# Mutations in a helical minibinder against bacterial dihydrofolate reductase

The starting design is an 81-residue minibinder that lays two helices across a loop-rich surface of bacterial dihydrofolate reductase. Every structure and outcome here is a computer prediction, with nothing measured in the laboratory.

Target sequence: MNIIVAVDENWAIGCRGDLLVRIPADHKMFRNETLGKVVVLGRKTMDTFPGGLPLQGRTNIVLTRNPEYQVKDAVAVHSVEELLEEVKKYDSRDVYVIGGDSVYRLLLPYCDTAHVTKIDRAYEADAYFPNLDEDGEWEITADSEEQTYFDTTYHFVKYERKR

Starting binder sequence: QKFLTPSERERRLRKLLRNLKEMVEFFFEQLQERISILKRRHRESGDDSEDSKRKLEREVSDLREYHFRELRADMERYLGQ

Predicted complex (target, then binder):
Amino acid sequence: MNIIVAVDENWAIGCRGDLLVRIPADHKMFRNETLGKVVVLGRKTMDTFPGGLPLQGRTNIVLTRNPEYQVKDAVAVHSVEELLEEVKKYDSRDVYVIGGDSVYRLLLPYCDTAHVTKIDRAYEADAYFPNLDEDGEWEITADSEEQTYFDTTYHFVKYERKR
Amino acid sequence: QKFLTPSERERRLRKLLRNLKEMVEFFFEQLQERISILKRRHRESGDDSEDSKRKLEREVSDLREYHFRELRADMERYLGQ
């Protein structure tokens, strides 16, 4: 499975339930990478989408411990075991974990690839992704040229788990 | 440097306008996409009661307000600097 995540200089991913920053080119990269694919997300992340609507053009799998959770146009699963069974229906290269912080932590052990947008700024944050630069099991295999949006610079970085 | 050449000012202005165009296009693309989803669900439900129509209208209005609020915040963040 793949991770796809945007982090700041401190590997922060959000604050008070919101994204740190909205960068249009990053959203385009995210859409291009995930369109026609399977996305795995937590209920809290689904609730942050406008109107609570699943991502169009993708198979949405929502991981929540709430057995009464119902969602239109998405699949609800209630444990990591149930999630892992559900994703067997798909090629693992087509499965993307998209957040939030608890879902990233639960599923990181089952991922071998991470598409990380590294934003060269520090934001106020209360949610974080584990620092892959300090993880000996991960290595950088691709790094884009510097990107800019107004006064903010960022890179698209690909990590792969070492064999 | 405090002083920009005319060429440097033009490049900076073009970049700013490009980023603004990207910002505005992004927010309206997201809004349009979400409205399309709501309308498709409404059509697929087969429920054309007045209550169902009012629910759709409220949902579309809520999406518009949310997206305009976000656009306003981003404009203030990047243009109020």

Helix 1 runs from the target's aromatic Tyr149 and Phe150, past target Pro24 and Leu53, to target Lys72 and Asp73. Helix 2 covers target Pro50 and sets acidic side chains against target Arg22. Each step mutates the template, meaning the best design so far. Residues belong to the binder unless identified as the target's.

## Step 1: N19A, R34E, L38A

Together, N19A, R34E and L38A are predicted to destabilize the complex. Ala19 cannot make Asn19's hydrogen bond to the target Phe150 backbone. Positions 34 and 38 both leave target Leu53, and Arg41 loses target Lys72 and Asp73. Any of these losses could contribute, and the template is kept.

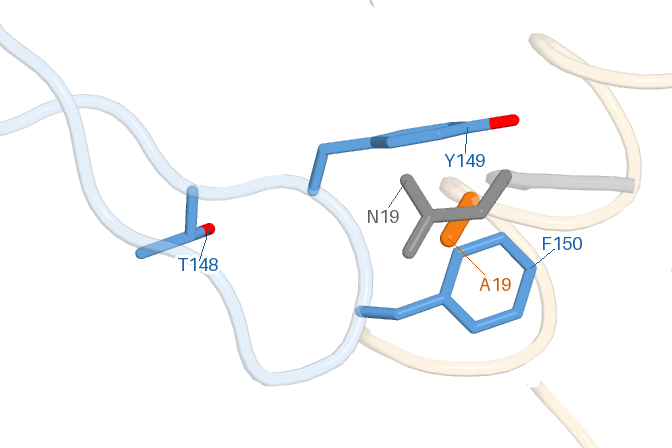
N19A beside target Thr148, Tyr149 and Phe150, with the old side chain gray, the new one orange and target residues blue. The close-ups each come from a single predicted structure, whose polar contacts are dashed; some don't hold up in repeat predictions, and the text doesn't count them.

## Step 2: Q30P, E33L, E70K, Q81E

With Q30P, E33L, E70K and Q81E, the modelled interaction is about as strong as before, so the template stands. Leu33 gives up a salt bridge to target Arg31. Lys70 puts a like charge near target Arg22 but pairs with target Asp18, which may compensate. Positions 30 and 81 make no lasting target contact.

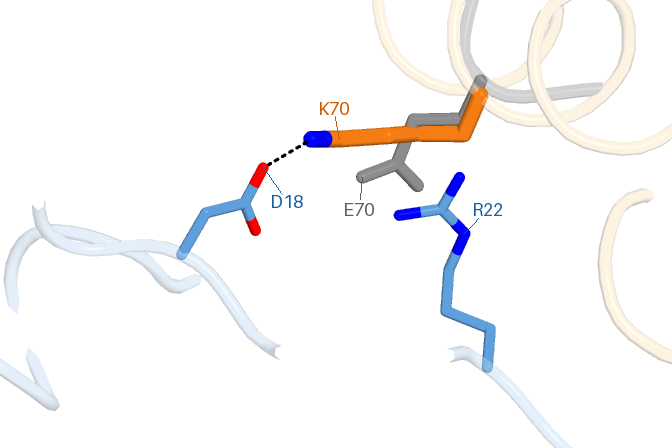
E70K with target Asp18 and Arg22.

## Step 3: L16N, E22P, R34E, L79V

The modelled interaction gets much weaker with L16N, E22P, R34E and L79V, and all are discarded. Polar Asn16 replaces a hydrophobic partner of target Phe150, although Val79 now rests against that ring. Pro22 only grazes target Pro24 and may distort helix 1. Glu34 again trades target Leu53 for target Pro50, losing a hydrogen bond.

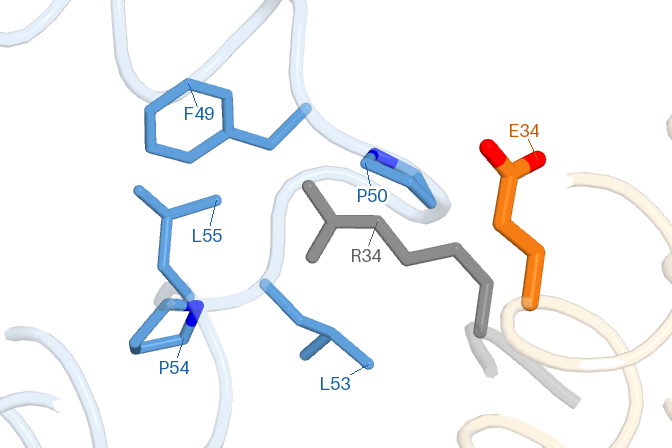
R34E among target Phe49, Pro50, Leu53, Pro54 and Leu55.

## Step 4: L16F, N19D

L16F and N19D are predicted to stabilize the complex, and both enter the template. Phe16 still lies against target Phe150, while Asp19 preserves the hydrogen bond to that residue's backbone. Elsewhere, Leu20 leaves target Phe150 and Arg41 loses its hydrogen bond to target Lys72, so the contacts alone do not explain the gain. Aromatic packing by Phe16 is a possible reason, but neither mutation is tested alone.

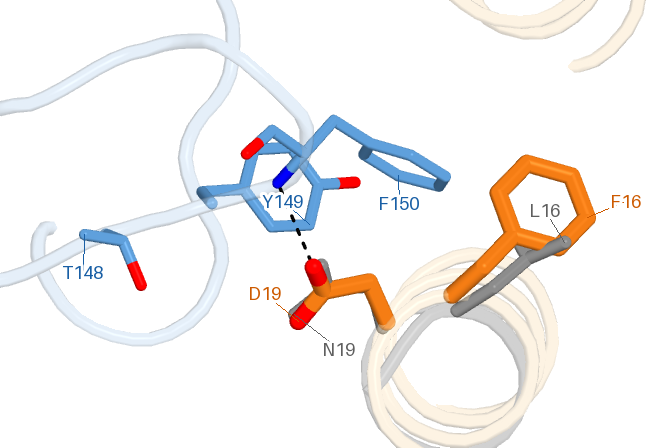
N19D and L16F beside target Thr148, Tyr149 and Phe150.

## Step 5: E33D, E70D, R77K

E33D, E70D and R77K leave predicted stability essentially unchanged and are not adopted. Each keeps its charge on a shorter side chain. Asp70 still pairs with target Arg22, but Asp33 no longer reaches target Arg31. Lys77 lacks the arginine's hydrogen bond to the target Leu20 backbone. These lost links appear dispensable here.

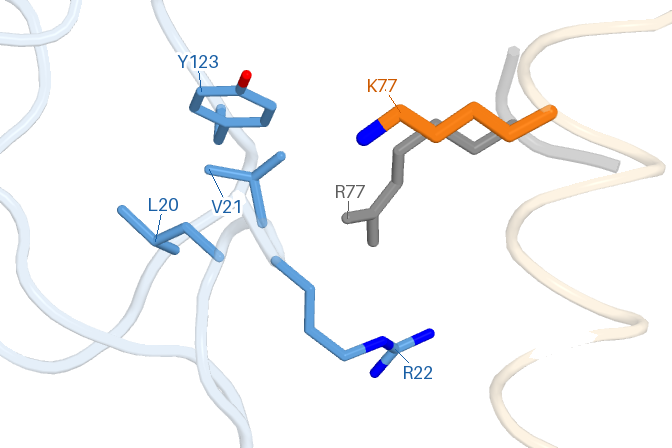
R77K near target Leu20, Val21, Arg22 and Tyr123.

## Step 6: K15L, R41F, D74Y

K15L, R41F and D74Y are predicted to destabilize the complex severely, and the template stays. Previously, Lys15 hydrogen-bonds to target Thr148, while Arg41 and Asp74 form salt bridges with target Asp73 and Arg22, respectively. The mutant cannot be placed reliably, so its contacts are unknown. Removing widely spaced polar anchors together is a plausible cause.

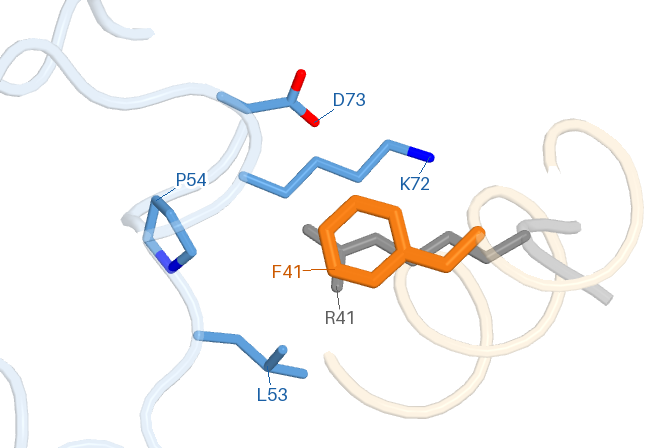
R41F with target Leu53, Pro54, Lys72 and Asp73.

## Step 7: L63I, E70L, L79M

After L63I, E70L and L79M, the modelled interaction holds roughly level, and the template is unchanged. Ile63 takes over the contact with target Pro50, while Met79 loses a marginal one with target Phe150. Leu70 retains packing and a backbone hydrogen bond with target Arg22, suggesting that the former salt bridge is optional.

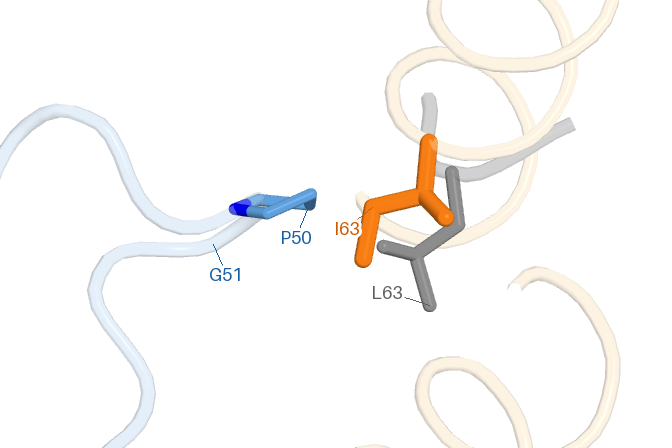
L63I beside target Pro50 and Gly51.

## Step 8: E22D, R34I

E22D and R34I make little difference to predicted stability and are not carried forward. Asp22 stays on target Pro24, and Ile34 keeps target Pro50 while losing target Leu53. Leu63 and Tyr66 leave target Pro50 and Glu33 loses its salt bridge, perhaps offset by a new hydrogen bond from Lys15 to the target Thr148 backbone.

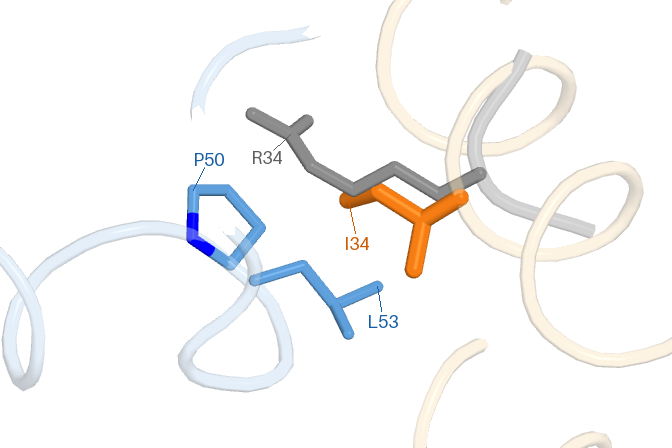
R34I with target Pro50 and Leu53.

## Step 9: Y66M, Y78F

The complex is predicted to be about equally stable with Y66M and Y78F, so the template remains. Met66 loses the tyrosine's contact with target Pro50. Phe78 stays against target Tyr149 and Phe150 and adds target Val21, which suggests that the ring matters more than the hydroxyl in this template.

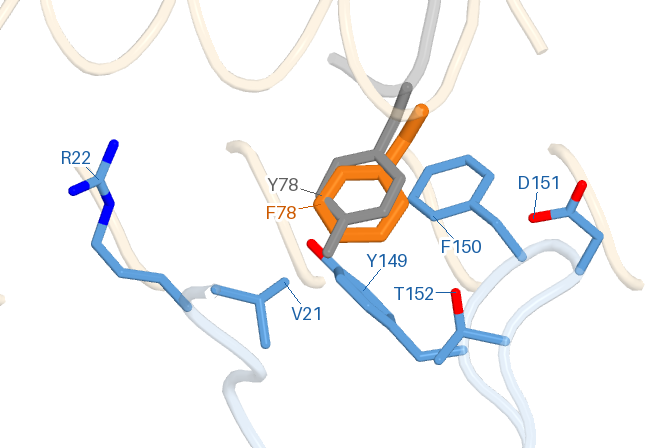
Y78F among target Val21, Arg22, Tyr149 and Phe150.

## Step 10: F27H, R34F, E70R, R77Q

With F27H, R34F, E70R and R77Q, the modelled interaction gets stronger, and this variant becomes the template. Phe34 covers target Pro50 and Leu53 as arginine did, but its nonpolar ring probably suits them better. Arg70 exchanges a salt bridge with target Arg22 for one with target Asp18. His27 only brushes target Arg22, and Gln77 loses the hydrogen bond to target Leu20, while Tyr66 gains one to the target Thr48 backbone. The credit belongs to the set.

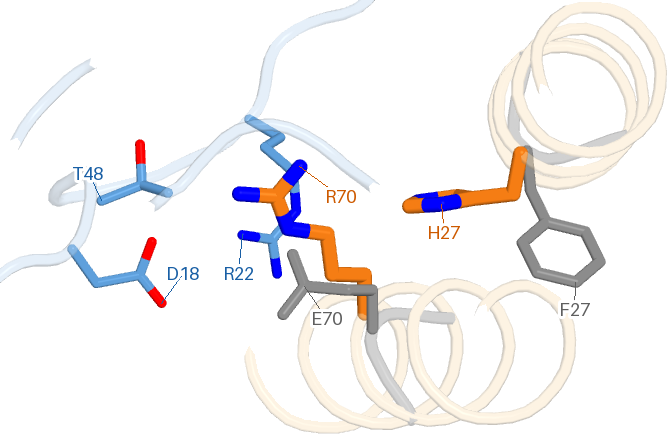
E70R and F27H with target Asp18, Arg22 and Thr48.

## Step 11: D19E, M23L

D19E and M23L weaken the modelled interaction and are dropped. Glu19 keeps the aspartate's contacts, and both new residues form backbone hydrogen bonds with target Tyr149. However, Leu23 lacks methionine's packing against target Phe150, and Glu22 leaves target Pro24. A longer acid and a branched hydrophobe may shift helix 1 into a poorer fit despite the added bonds.

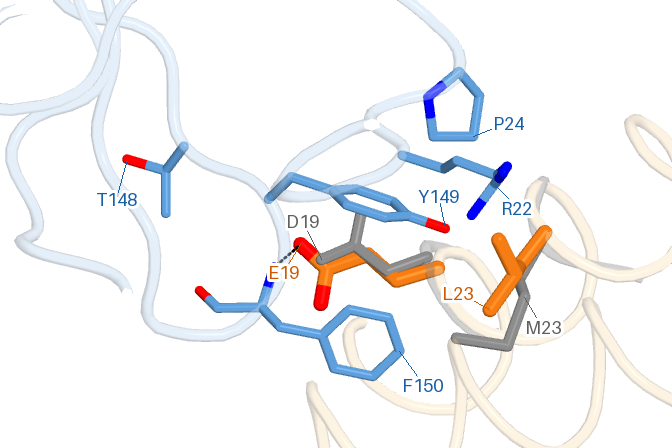
D19E and M23L near target Pro24, Thr148, Tyr149 and Phe150.

## Step 12: D19Y, E33P

For D19Y with E33P, the prediction is a large destabilization, and the template is retained. Tyr19 hydrogen-bonds to the backbone of target Thr148 instead of target Phe150, and Lys15 loses its bond to that threonine. Position 33 has little target contact either way. Crowding by the tyrosine or helix distortion by the proline could be responsible.

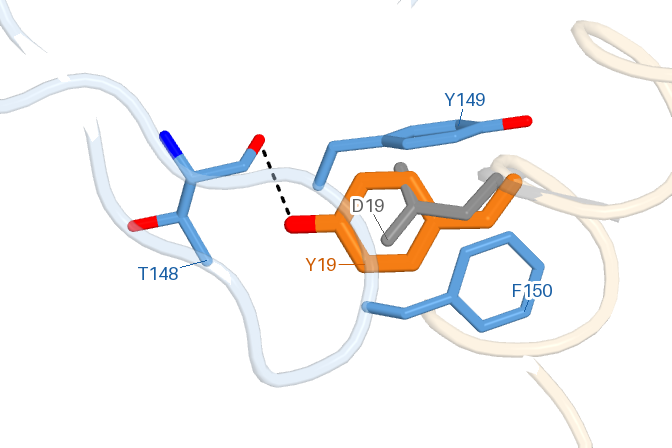
D19Y beside target Thr148, Tyr149 and Phe150.

## Step 13: E50P, Y66E, H67I

E50P, Y66E and H67I are predicted to stabilize the complex, and all join the template. Glu66 and Ile67 both remain on target Pro50, while the hydrogen bond from position 66 moves from the backbone of target Thr48 to that of target Gly51. The binder's own Pro50 has no stable target contact. Gln30 gains a hydrogen bond to target His27 and Glu33 a salt bridge with target Arg58, although Arg70 loses target Asp18. The benefit may come from a resettling of both helices.

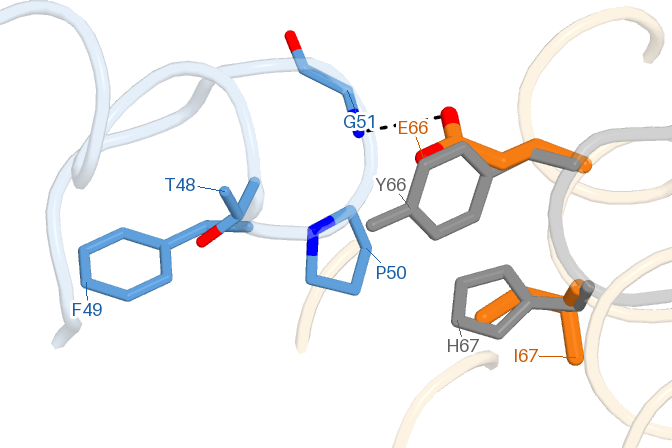
Y66E and H67I with target Thr48, Phe49, Pro50 and Gly51.

## Step 14: F16N, F26Y, E33K, R41N

On introducing F16N, F26Y, E33K and R41N, the modelled interaction gets weaker, so none is kept. Lys33 loses the salt bridges with target Arg31 and Arg58 and brings a like charge near the former. Asn41 no longer pairs with target Asp73. Asn16 and Tyr26 keep their predecessors' partners, though asparagine offers target Phe150 less nonpolar surface. Poorer charge matching probably contributes.

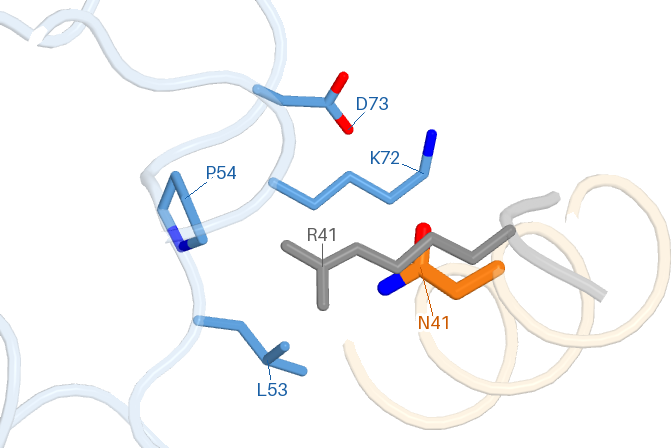
R41N near target Leu53, Pro54, Lys72 and Asp73.

## Step 15: K2P, I37V, K53R

K2P, I37V and K53R have no clear effect on predicted stability, leaving the template in place. The smaller Val37 still reaches target Leu53 and Gln56, and binder positions 2 and 53 make no persistent target contact before or after.

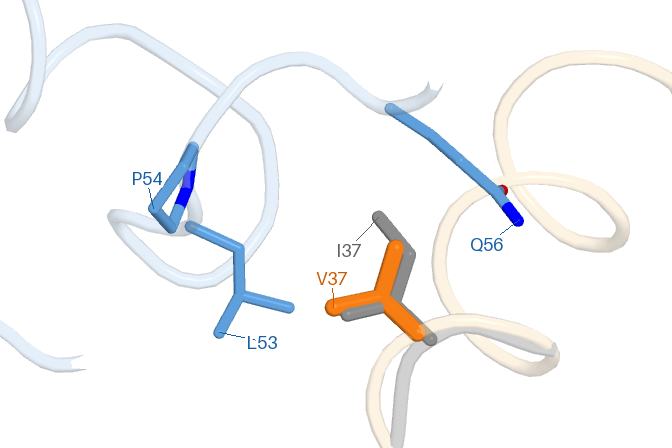
I37V beside target Leu53, Pro54 and Gln56.

## Step 16: F26I, L38I, R70L, D74P

F26I, L38I, R70L and D74P make the modelled interaction far weaker and are rejected. In the template, Phe26 covers target Pro24 and His27, Leu38 meets target Leu53, and Arg70 and Asp74 engage target Arg22. The mutant has no trustworthy binding geometry to compare. Leu70 is tolerated in step 7, on an earlier template, so Pro74 is a likelier suspect: it removes a charge and may break helix 2. The isoleucines could also contribute.

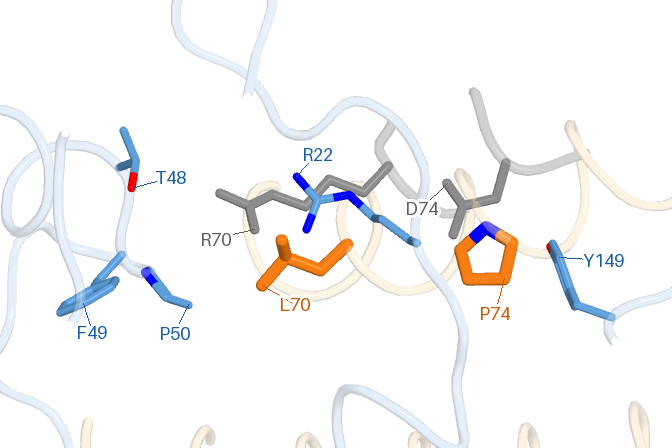
R70L and D74P with target Arg22, Thr48, Pro50 and Tyr149.

## The final design

The best design is the template from step 13, carrying L16F, N19D, F27H, R34F, E50P, Y66E, H67I, E70R and R77Q. Its interface is predicted with confidence, and its modelled interaction is much stronger than that of the starting design.

Final binder sequence: QKFLTPSERERRLRKFLRDLKEMVEFHFEQLQEFISILKRRHRESGDDSPDSKRKLEREVSDLREEIFRRLRADMEQYLGQ

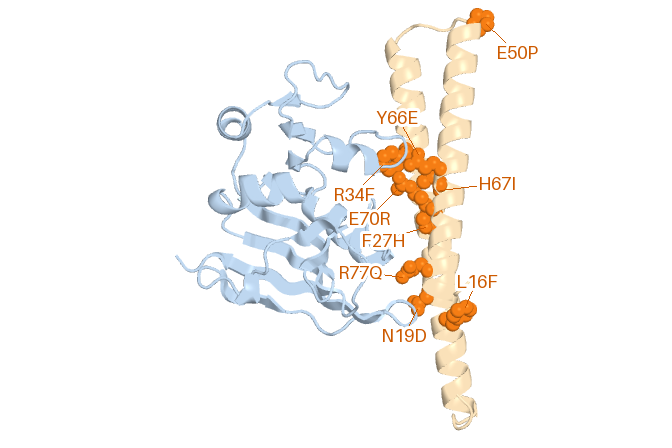
The whole final complex, with the target pale blue, the binder pale orange and side chains that differ from the start as orange spheres.

## What the target wants from a binder

The predictions favor nonpolar cover over two patches. Around target Tyr149 and Phe150, this comes from Phe16, Met23, Tyr78 and Leu79, with a compact Asp19 bonding to the target backbone. Around target Pro50 and Leu53, it comes from Phe34, Ile37, Leu38, Leu63 and Ile67, with Glu66 bonding to the backbone nearby. Between the patches, aromatic Phe26 rests on target Pro24 and His27.

The favored charges are Arg41 facing target Asp73, Asp74 facing target Arg22, and Glu33 facing target Arg31 and Arg58, although earlier templates tolerate losing the Glu33 salt bridge. Position 70 accepts acidic, basic or nonpolar side chains.

The predictions disfavor combinations containing Asn16, Leu23, Lys33 or Glu34, those with alanine, glutamate or tyrosine at position 19, and those replacing Leu38, Arg41 or Asp74. Proline at helical interface positions 22, 33 and 74 accompanies large predicted losses, yet is tolerated at positions 2, 30 and 50, which lack steady target contact when mutated. Because every mutation arrives with others, these single-position preferences remain inferences.